Mutating a nanobody against a bacterial YbhB/YbcL protein

The target is a bacterial YbhB/YbcL family Raf kinase inhibitor-like protein.

Target sequence: MAFKLFSNAFSEGGWIPELHSCQGADLSPSLEWSGAPPETLSYALILEDPDAPAGTWCHWLLYDLGAKVQGLAQGYKPGSLGTSGTNDFGKPGYGGPCPPKGGPHRYFFKLHALATHTLGLPAGVKRAELLKALQGHVLAEARYMGRFERR

Starting nanobody, numbered sequentially along the chain: QVQLQESGGGLEQAGDSLRLSCAASGLTSRIVVSGWFRQAPGKEREFVAYIFRYVPNTYYTNSVKGRFTISRDNAKNTVYLQMNSLKPEDTAVYYCARSISYGGDPKEEEYDYWGQGTQVTVSS

The two are predicted to dock like this:
Amino acid sequence: MAFKLFSNAFSEGGWIPELHSCQGADLSPSLEWSGAPPETLSYALILEDPDAPAGTWCHWLLYDLGAKVQGLAQGYKPGSLGTSGTNDFGKPGYGGPCPPKGGPHRYFFKLHALATHTLGLPAGVKRAELLKALQGHVLAEARYMGRFERR
Amino acid sequence: QVQLQESGGGLEQAGDSLRLSCAASGLTSRIVVSGWFRQAPGKEREFVAYIFRYVPNTYYTNSVKGRFTISRDNAKNTVYLQMNSLKPEDTAVYYCARSISYGGDPKEEEYDYWGQGTQVTVSS
């Protein structure tokens, strides 16, 4: 695929370091991407855990990232780039892995290249509202997956 | 550090209703799951119900489903257990528990904070 997302903090399918989890400083990992469709006018990023017992758990909602943005540094702060939604921990921005003890969960970073400059959403929207707003605007999706296990 | 205080226990007749409360104080910002457990005399503590803080999911053990309702008031950092159609077998010490993990697991080891318990006694 031409549209690619990755992190220098862990390998695809590898272990997310404690630094990025509830067992550490809970900092977002660095992300980089390239090869978005030329028509791309903005990006939206969703981080989610589909393995959570209560259903998919939303860790990060970030939208209206400008077309020239090609990465995010470690330790993303709400208000620095783009617009932050409310994750399932009740906070804007990134909330790291914090799965139940006993087994690893998969954490999918999903980056959507969009055909619009903005989704027209206020800050603080929840996952369902962001997903609805994405409909009809997604040109391509790139994803990167890491695992984390709480002992 | 989080401290939990249960209240609302008491003596009731079978068929009556009772509402338990669990107020949290301290560094509560990371809590995402709250639950109730109970321990009848001579038995192991058992799961009753859990609720998530910021998503609408709830779960109940089979013996209370349809009779008990767990709810929350996030502004007061308080979780409730409404117990309707009480039966003598609901007699137990009821414990509030809370977790920073989003697991919502009925197992005690998944809960990070515990209250001291409140007695509920249901006479026939």
């Amino acid at each position: 695929m031409a549209f690619k997302l990755f992190s220098n903090a862990f390998s695809e399918g590898g272990w997310i370091p404690e630094l990025h989890s509830c067992q550490g400083a809970d900092l977002s990992p660095s992300l980089e991407w390239s090869g978005a469709p030329p028509e791309t006018l903005s990006y939206a990023l969703i981080l989610e855990d589909p393995d959570a017992p209560a259903g998919t758990w939303c860790h990060w909602l970030l939208y209206d990232l400008g077309a020239k943005v090609q990465g995010l540094a470690q330790g993303y702060k709400p208000g620095s780039l783009g617009t932050s939604g409310t994750n399932d921990f009740g906070k804007p921005g990134y909330g790291g892995p914090c799965p139940p003890k006993g087994g690893p969960h998969r954490y999918f970073f999903k980056l959507h290249a969009l055909a619009t400059h903005t989704l027209g959403l206020p800050a603080g929207v929840k996952r369902a509202e962001l997903l609805k707003a994405l409909q009809g605007h997604v040109l391509a999706e790139a994803r990167y997956m890491g695992r984390f296990e709480r002992r | 550090q989080v401290q939990l205080q249960e209240s609302g226990g008491g003596l009731e007749q079978a068929g009556d209703s009772l509402r338990l409360s669990c107020a949290a104080s301290g560094l509560t910002s990371r809590i995402v799951v709250s639950g109730w457990f109970r321990q009848a005399p001579g038995k192991e503590r058992e799961f009753v119900a859990y609720i998530f803080r910021y998503v609408p999911n709830t779960y109940y053990t089979n013996s209370v489903k349809g009779r008990f309702t767990i709810s929350r008031d996030n502004a007061k950092n308080t979780v409730y257990l409404q117990m309707n159609s009480l039966k003598p077998e609901d007699t137990a010490v009821y414990y509030c528990a809370r977790s920073i993990s989003y697991g919502g697991d009925p197992k005690e080891e998944e809960y990070d904070y515990w209250g001291q318990g409140t007695q509920v006694t249901v006479s026939s």

All structures and effects described here are computed predictions of the interface, not measurements.

Problem: What does Y54F do in the binder's CDR2?

Solution: Predicted binding is essentially unchanged. Phenylalanine lies against the target's Phe89 and Gly90 just as tyrosine does, so the hydroxyl seems dispensable. The starting design remains the current lead.

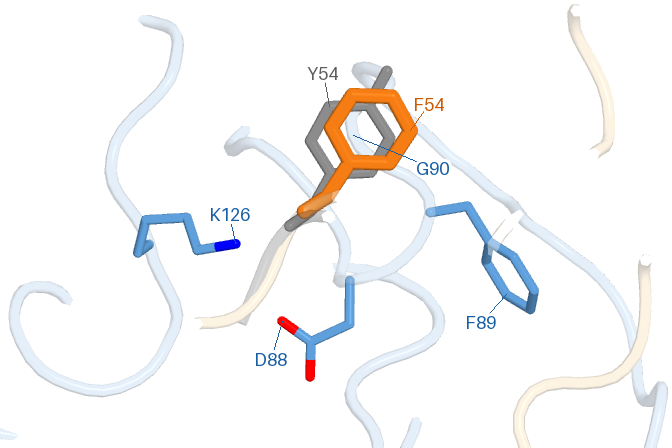
Y54F near target Phe89 and Gly90, with the old side chain gray, the new one orange and target residues blue. In every panel, a dashed line is a polar contact in that particular model; only those that persist from model to model count as bonds in the text.

Problem: What follows from N57V+S101Y+G103T, spanning CDR2 and CDR3?

Solution: Predicted affinity is much higher. Binder Ser101 donates or accepts a hydrogen bond at the backbone of target Cys98, whereas Tyr101 packs against target Cys22, Cys98 and Arg150. Val57 keeps contact with target Ala54 without asparagine's hydrogen bond, and Thr103 only grazes the target. Broader packing may outweigh the lost bonds, though this step cannot credit any one mutation. All three are carried forward.

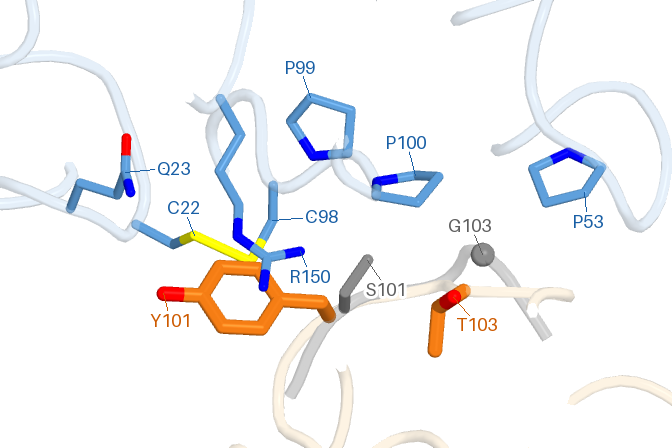
S101Y and G103T with target Cys22, Pro53, Cys98 and Arg150.

Problem: How does the new lead respond to Y54F+V55I?

Solution: The pair is expected to enhance affinity, and both are kept. Binder residue 54 still meets target Phe89 and Gly90, with a backbone hydrogen bond to Lys126, and residue 55 still meets target Trp57 and Asp88. Since Y54F was neutral earlier, the larger isoleucine may fit more snugly, but the unchanged contacts cannot confirm this.

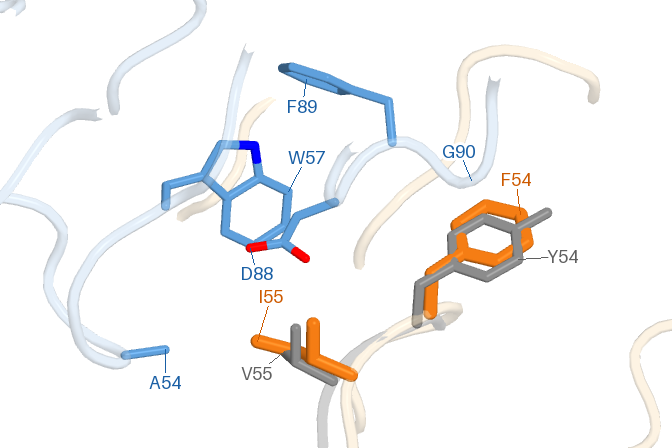
Y54F and V55I beside target Trp57, Asp88, Phe89 and Gly90.

Problem: What happens with E110G in CDR3?

Solution: The modelled interaction gets much weaker. Binder Glu110 forms a salt bridge with target Arg150, hydrogen bonds to the backbone of Lys101 and rests on Pro100. Glycine does none of this, and binder Val57 and Tyr102 also lose contacts. The acid probably anchors the loop at this basic patch, and it stays.

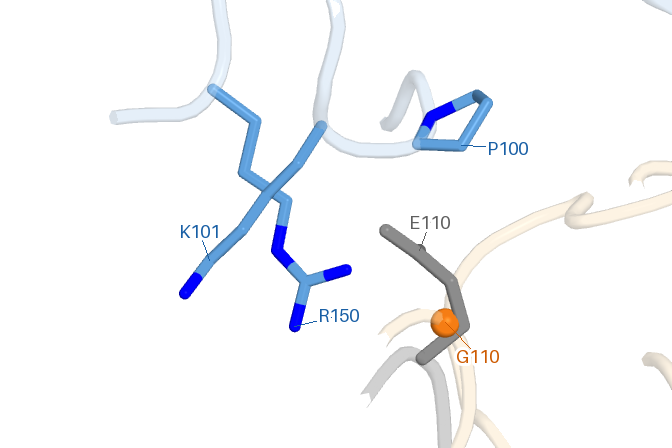
E110G with target Pro100, Lys101 and Arg150.

Problem: How does Y102H+G104P fare in the same loop?

Solution: It is predicted to destabilize the complex greatly. Binder Tyr102 sits among target Ala52, Trp57, Phe89, Cys98 and Pro99 and hydrogen bonds to Asp49, His59 and Tyr107. Histidine keeps much of the packing but loses that polar network, perhaps because it is shorter. Pro104 loses glycine's faint touch on target Pro53 and may also strain the loop. Neither is kept.

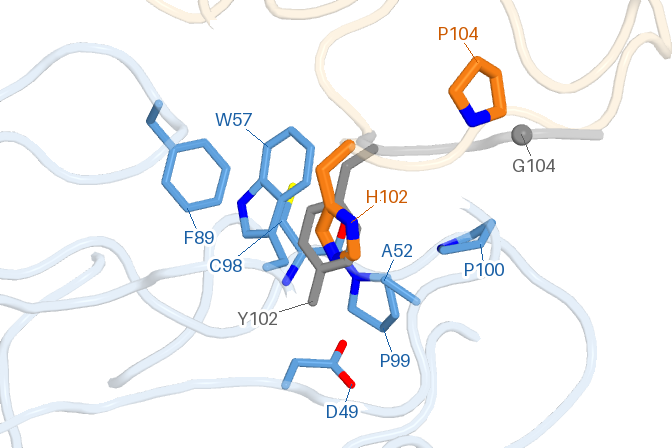
Y102H and G104P near target Asp49, Trp57, Phe89 and Cys98.

Problem: What comes of changing a run of CDR3 with Y101W+Y102M+T103N?

Solution: Predicted binding is sharply reduced, and the lead stands. The binder cannot be placed reliably, so the new contacts are unknown. Methionine lacks the hydroxyl of binder Tyr102, and tryptophan is bulkier than Tyr101, but the blame cannot be divided.

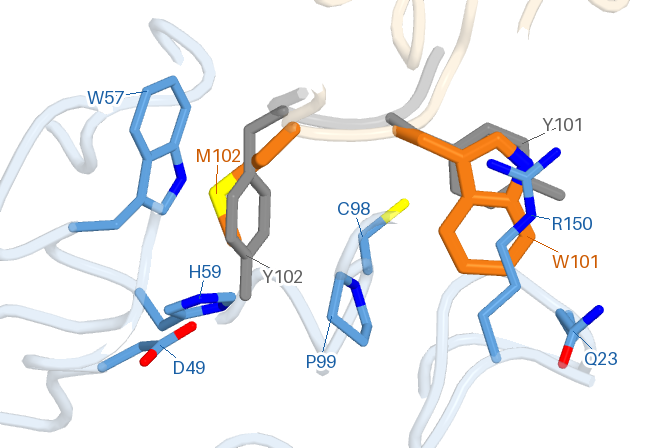
Y102M and Y101W with target Asp49, Trp57, His59 and Arg150.

Problem: And Y101F+T103N?

Solution: Predicted affinity is far lower, again without a trustworthy structure. Phenylalanine retains the ring that binder Tyr101 lays on target Cys22, Cys98 and Arg150, and Thr103 hardly reaches the target, so the old contacts do not explain the loss. The pair is dropped.

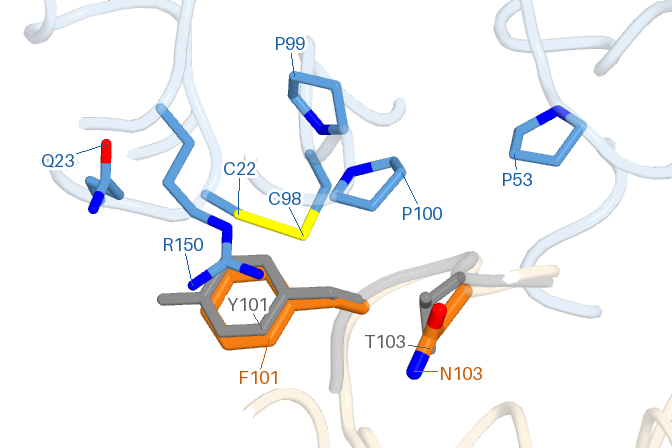
Y101F and T103N near target Cys22, Pro53, Cys98 and Arg150.

Problem: What is the effect of I55R+Y102T+E110W?

Solution: The set is expected to reduce affinity severely and is discarded. No dependable binding arrangement emerges. Threonine is probably too short to replace binder Tyr102, tryptophan cannot form a salt bridge with target Arg150, and arginine puts a charge where Ile55 lay against target Trp57 and Asp88. Any of these could contribute.

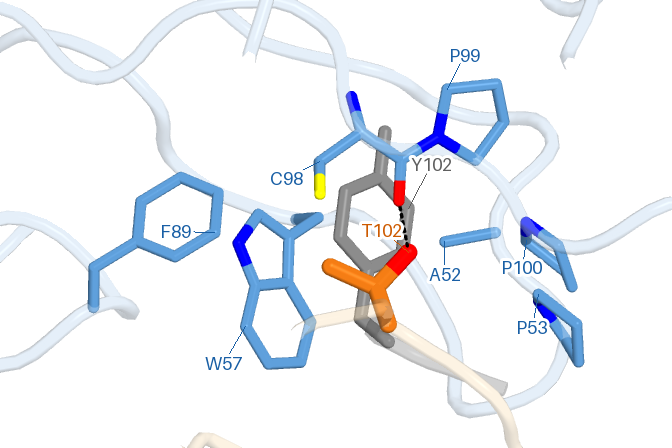
Y102T among target Ala52, Trp57, Phe89 and Pro99.

Problem: Where does F54Q+Y102F+T103L take the design?

Solution: The modelled interaction becomes far weaker, with the binder's placement uncertain. Phe102 lacks the hydroxyl for bonding to target Asp49, His59 and Tyr107, a plausible cause. However, Gln54 also removes the ring beside target Phe89, and Leu103 adds bulk. The lead is retained.

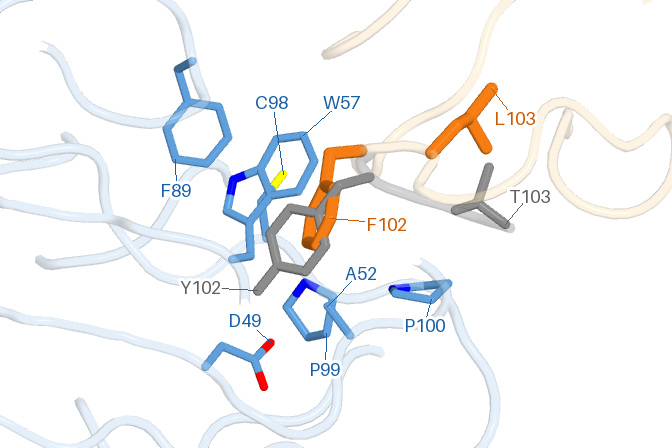
Y102F and T103L with target Asp49, Trp57, Phe89 and Pro100.

Problem: What about I55M+Y101F?

Solution: Predicted binding drops steeply, and no reliable structure shows why. Methionine is more flexible than the isoleucine resting on target Trp57. Binder Phe101 has now appeared in two poor variants, hinting that the tyrosine hydroxyl matters, though neither tests it alone. Both mutations are set aside.

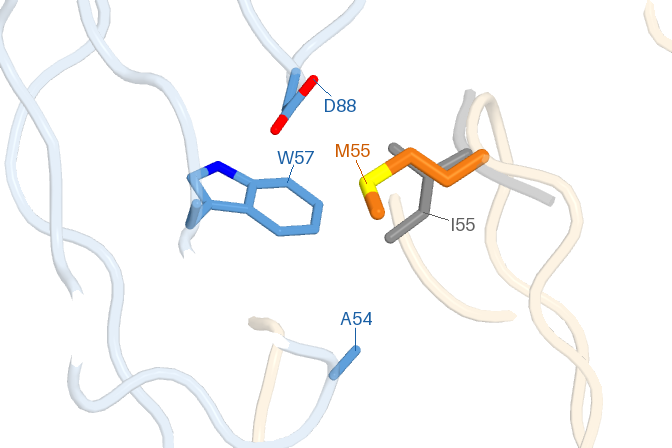
I55M near target Ala54, Trp57 and Asp88, with the variant laid onto the earlier design's pose.

Problem: How does E109Q+E110L affect the complex?

Solution: It is predicted to destabilize the complex strongly and is not adopted. The new contacts are unresolved. Binder Glu109 only brushes target Arg150, while Glu110 makes the salt bridge, so losing the latter charge is the likelier cause, consistent with E110G.

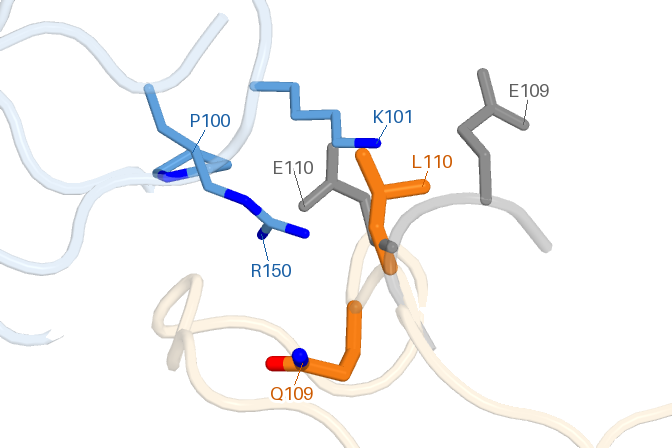
E110L and E109Q beside target Pro100, Lys101 and Arg150.

Problem: What results from F54N+Y101S+T103G?

Solution: Predicted affinity is much lower, so the lead holds. Binder Asn54 gains a hydrogen bond to the backbone of target Phe89 but loses the one to Lys126. Ser101 bonds to the backbones of target Cys98 and Pro99, and Gly103 remains marginal. Although binder Ile100 moves onto target Cys22 and Cys98, the new contacts apparently cannot replace the aromatic packing.

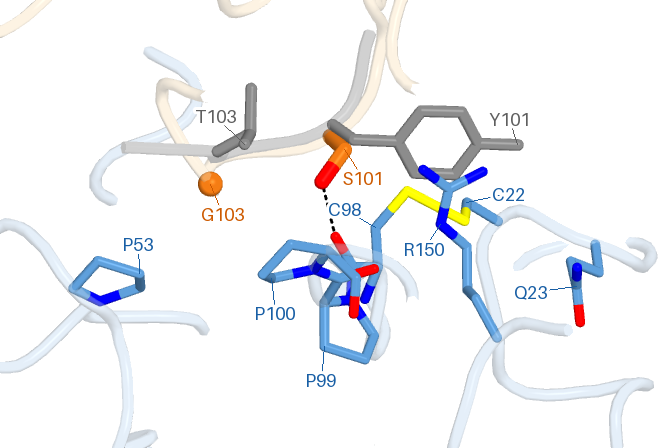
Y101S and T103G with target Cys22, Cys98, Pro99 and Arg150.

Problem: What does V57E+T103I bring?

Solution: The pair is expected to reduce affinity considerably and is left behind. Binder Glu57 still touches target Ala54, a nonpolar partner that cannot offset its charge. Ile103 gains packing on target Pro100, while binder Glu110 loses it and Tyr102 no longer packs against target Asp49. The added bulk may displace these neighbours.

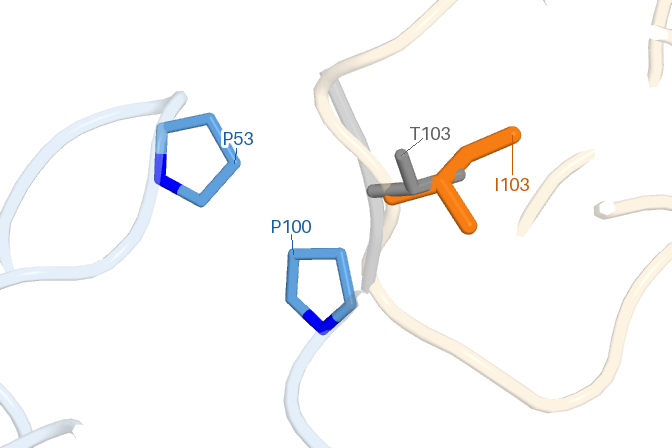
T103I next to target Pro53 and Pro100.

Problem: What happens with F52Y in CDR2?

Solution: Predicted binding is improved, and this variant becomes the current lead. Both rings lie against target Ala54 and Trp57. The added hydroxyl makes no evident hydrogen bond to the target, so the contacts leave the gain unexplained.

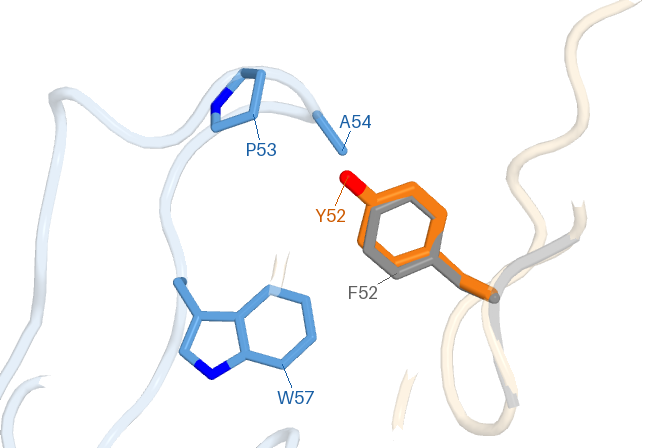
F52Y beside target Pro53, Ala54 and Trp57.

Problem: How does S29L+R30L+Y102M, spanning CDR1 and CDR3, compare?

Solution: The modelled interaction is far weaker, and the lead is unchanged. Neither leucine holds the target, and binder Arg30's hydrogen bond to the backbone of target Cys22 is gone. Met102 still touches target Trp57, Phe89 and Cys98 but loses the polar network, as histidine did. Binder Glu110 also loses its bond to target Lys101.

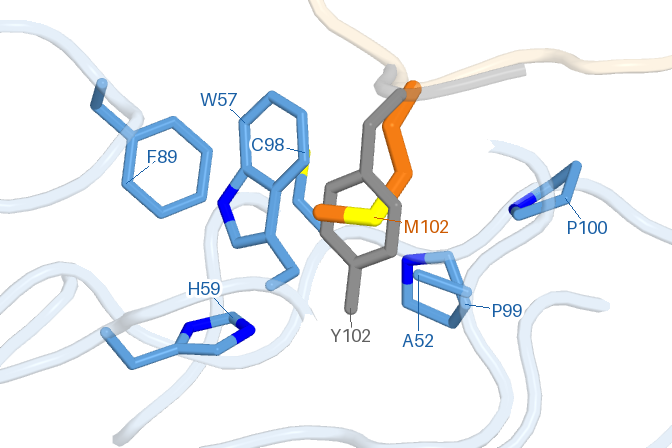
Y102M among target Trp57, His59, Phe89 and Cys98.

Problem: What does Y101S do alone?

Solution: Predicted affinity is lower. Serine hydrogen bonds to target Arg150 and the backbones of Cys98 and Pro99, but the ring's packing disappears, as does the backbone bond from binder Tyr102 to target Cys98. This isolates a benefit of Tyr101, probably from the surface it covers, and tyrosine stays.

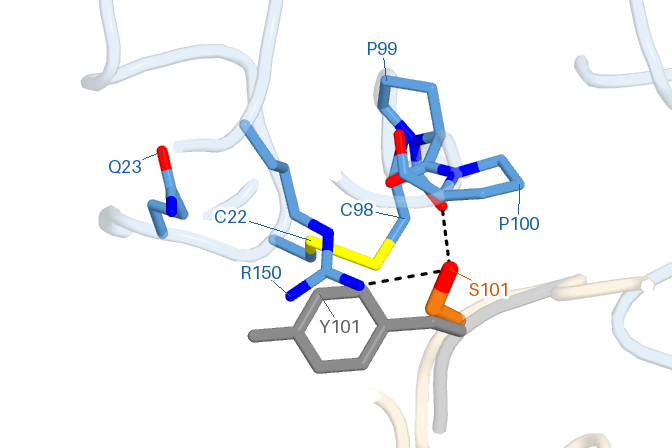
Y101S with target Cys22, Cys98, Pro99 and Arg150.

Problem: What follows from Y52F+F54Y?

Solution: The swap is predicted to destabilize the complex and is not kept. Binder residue 52 still meets target Ala54 and Trp57, and residue 54 still meets Phe89 and Gly90. The contacts offer no reason, but undoing the favorable F52Y could account for it, since the hydroxyl at 54 was neutral earlier.

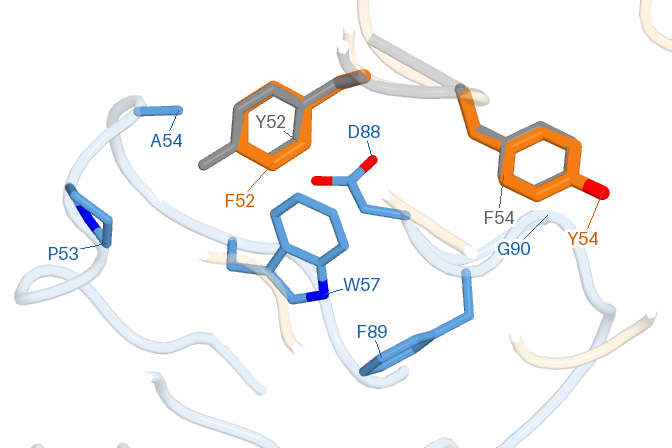
F54Y and Y52F near target Ala54, Trp57, Phe89 and Gly90.

Problem: What is the outcome of R30I+F54V+Y101S?

Solution: Predicted binding is reduced, and none of these is carried forward. Binder Ile30 loses the bond to target Cys22, Val54 reaches only target Gly90, and Ser101 again trades packing for backbone hydrogen bonds. Binder Arg53 picks up a bond to the backbone of target Phe89. Y101S alone is already unfavorable, so the cost of the other mutations is unclear.

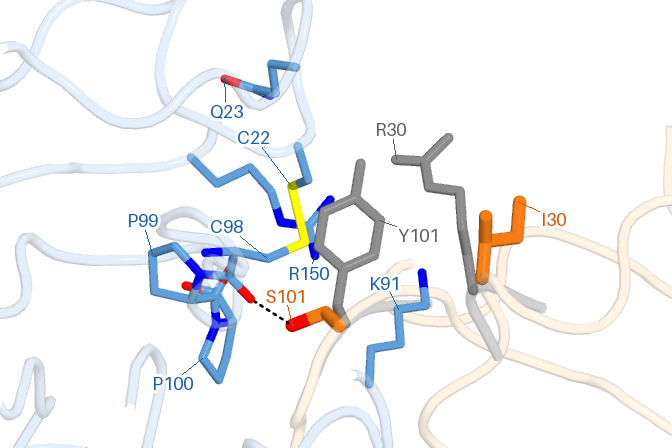
Y101S and R30I with target Cys22, Lys91, Cys98 and Arg150.

The best design overall carries F52Y+Y54F+V55I+N57V+S101Y+G103T. Its interface is confidently modelled, and its predicted affinity is much higher than that of the start.

Final sequence: QVQLQESGGGLEQAGDSLRLSCAASGLTSRIVVSGWFRQAPGKEREFVAYIYRFIPVTYYTNSVKGRFTISRDNAKNTVYLQMNSLKPEDTAVYYCARSIYYTGDPKEEEYDYWGQGTQVTVSS

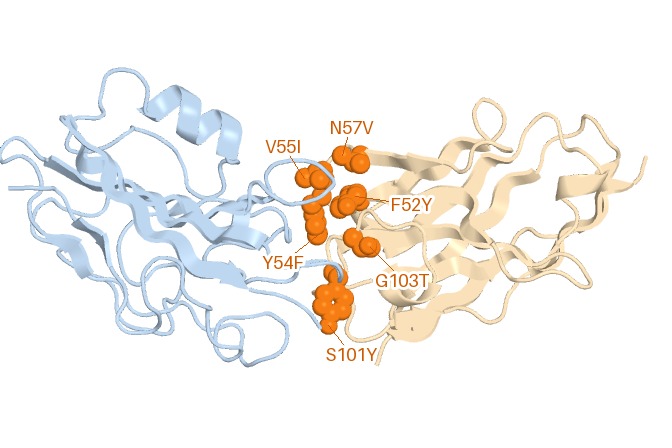
The whole final complex, with the target pale blue, the binder pale orange and side chains that differ from the start as orange spheres.

The predictions favor a CDR3 with tyrosine at 102, combining a ring for the pocket around target Trp57 and Phe89 with a hydroxyl for Asp49, His59 and Tyr107. Every variant replacing it fares far worse, although each carries other mutations. They also favor tyrosine at binder position 101, covering target Cys22, Cys98 and Arg150, and glutamate at 110, pairing with Arg150.

In CDR2, the favored binder residues are Tyr52 against target Ala54 and Trp57, an aromatic ring at 54 against target Phe89, and branched nonpolar side chains at 55 and 57. In CDR1, binder Val32 and Arg30 add packing and a hydrogen bond, though neither is tested alone. The predictions argue against removing the acid at 110 or trading aromatic packing for small polar side chains and, less firmly, against charge at 55 or 57 and extra bulk at 103.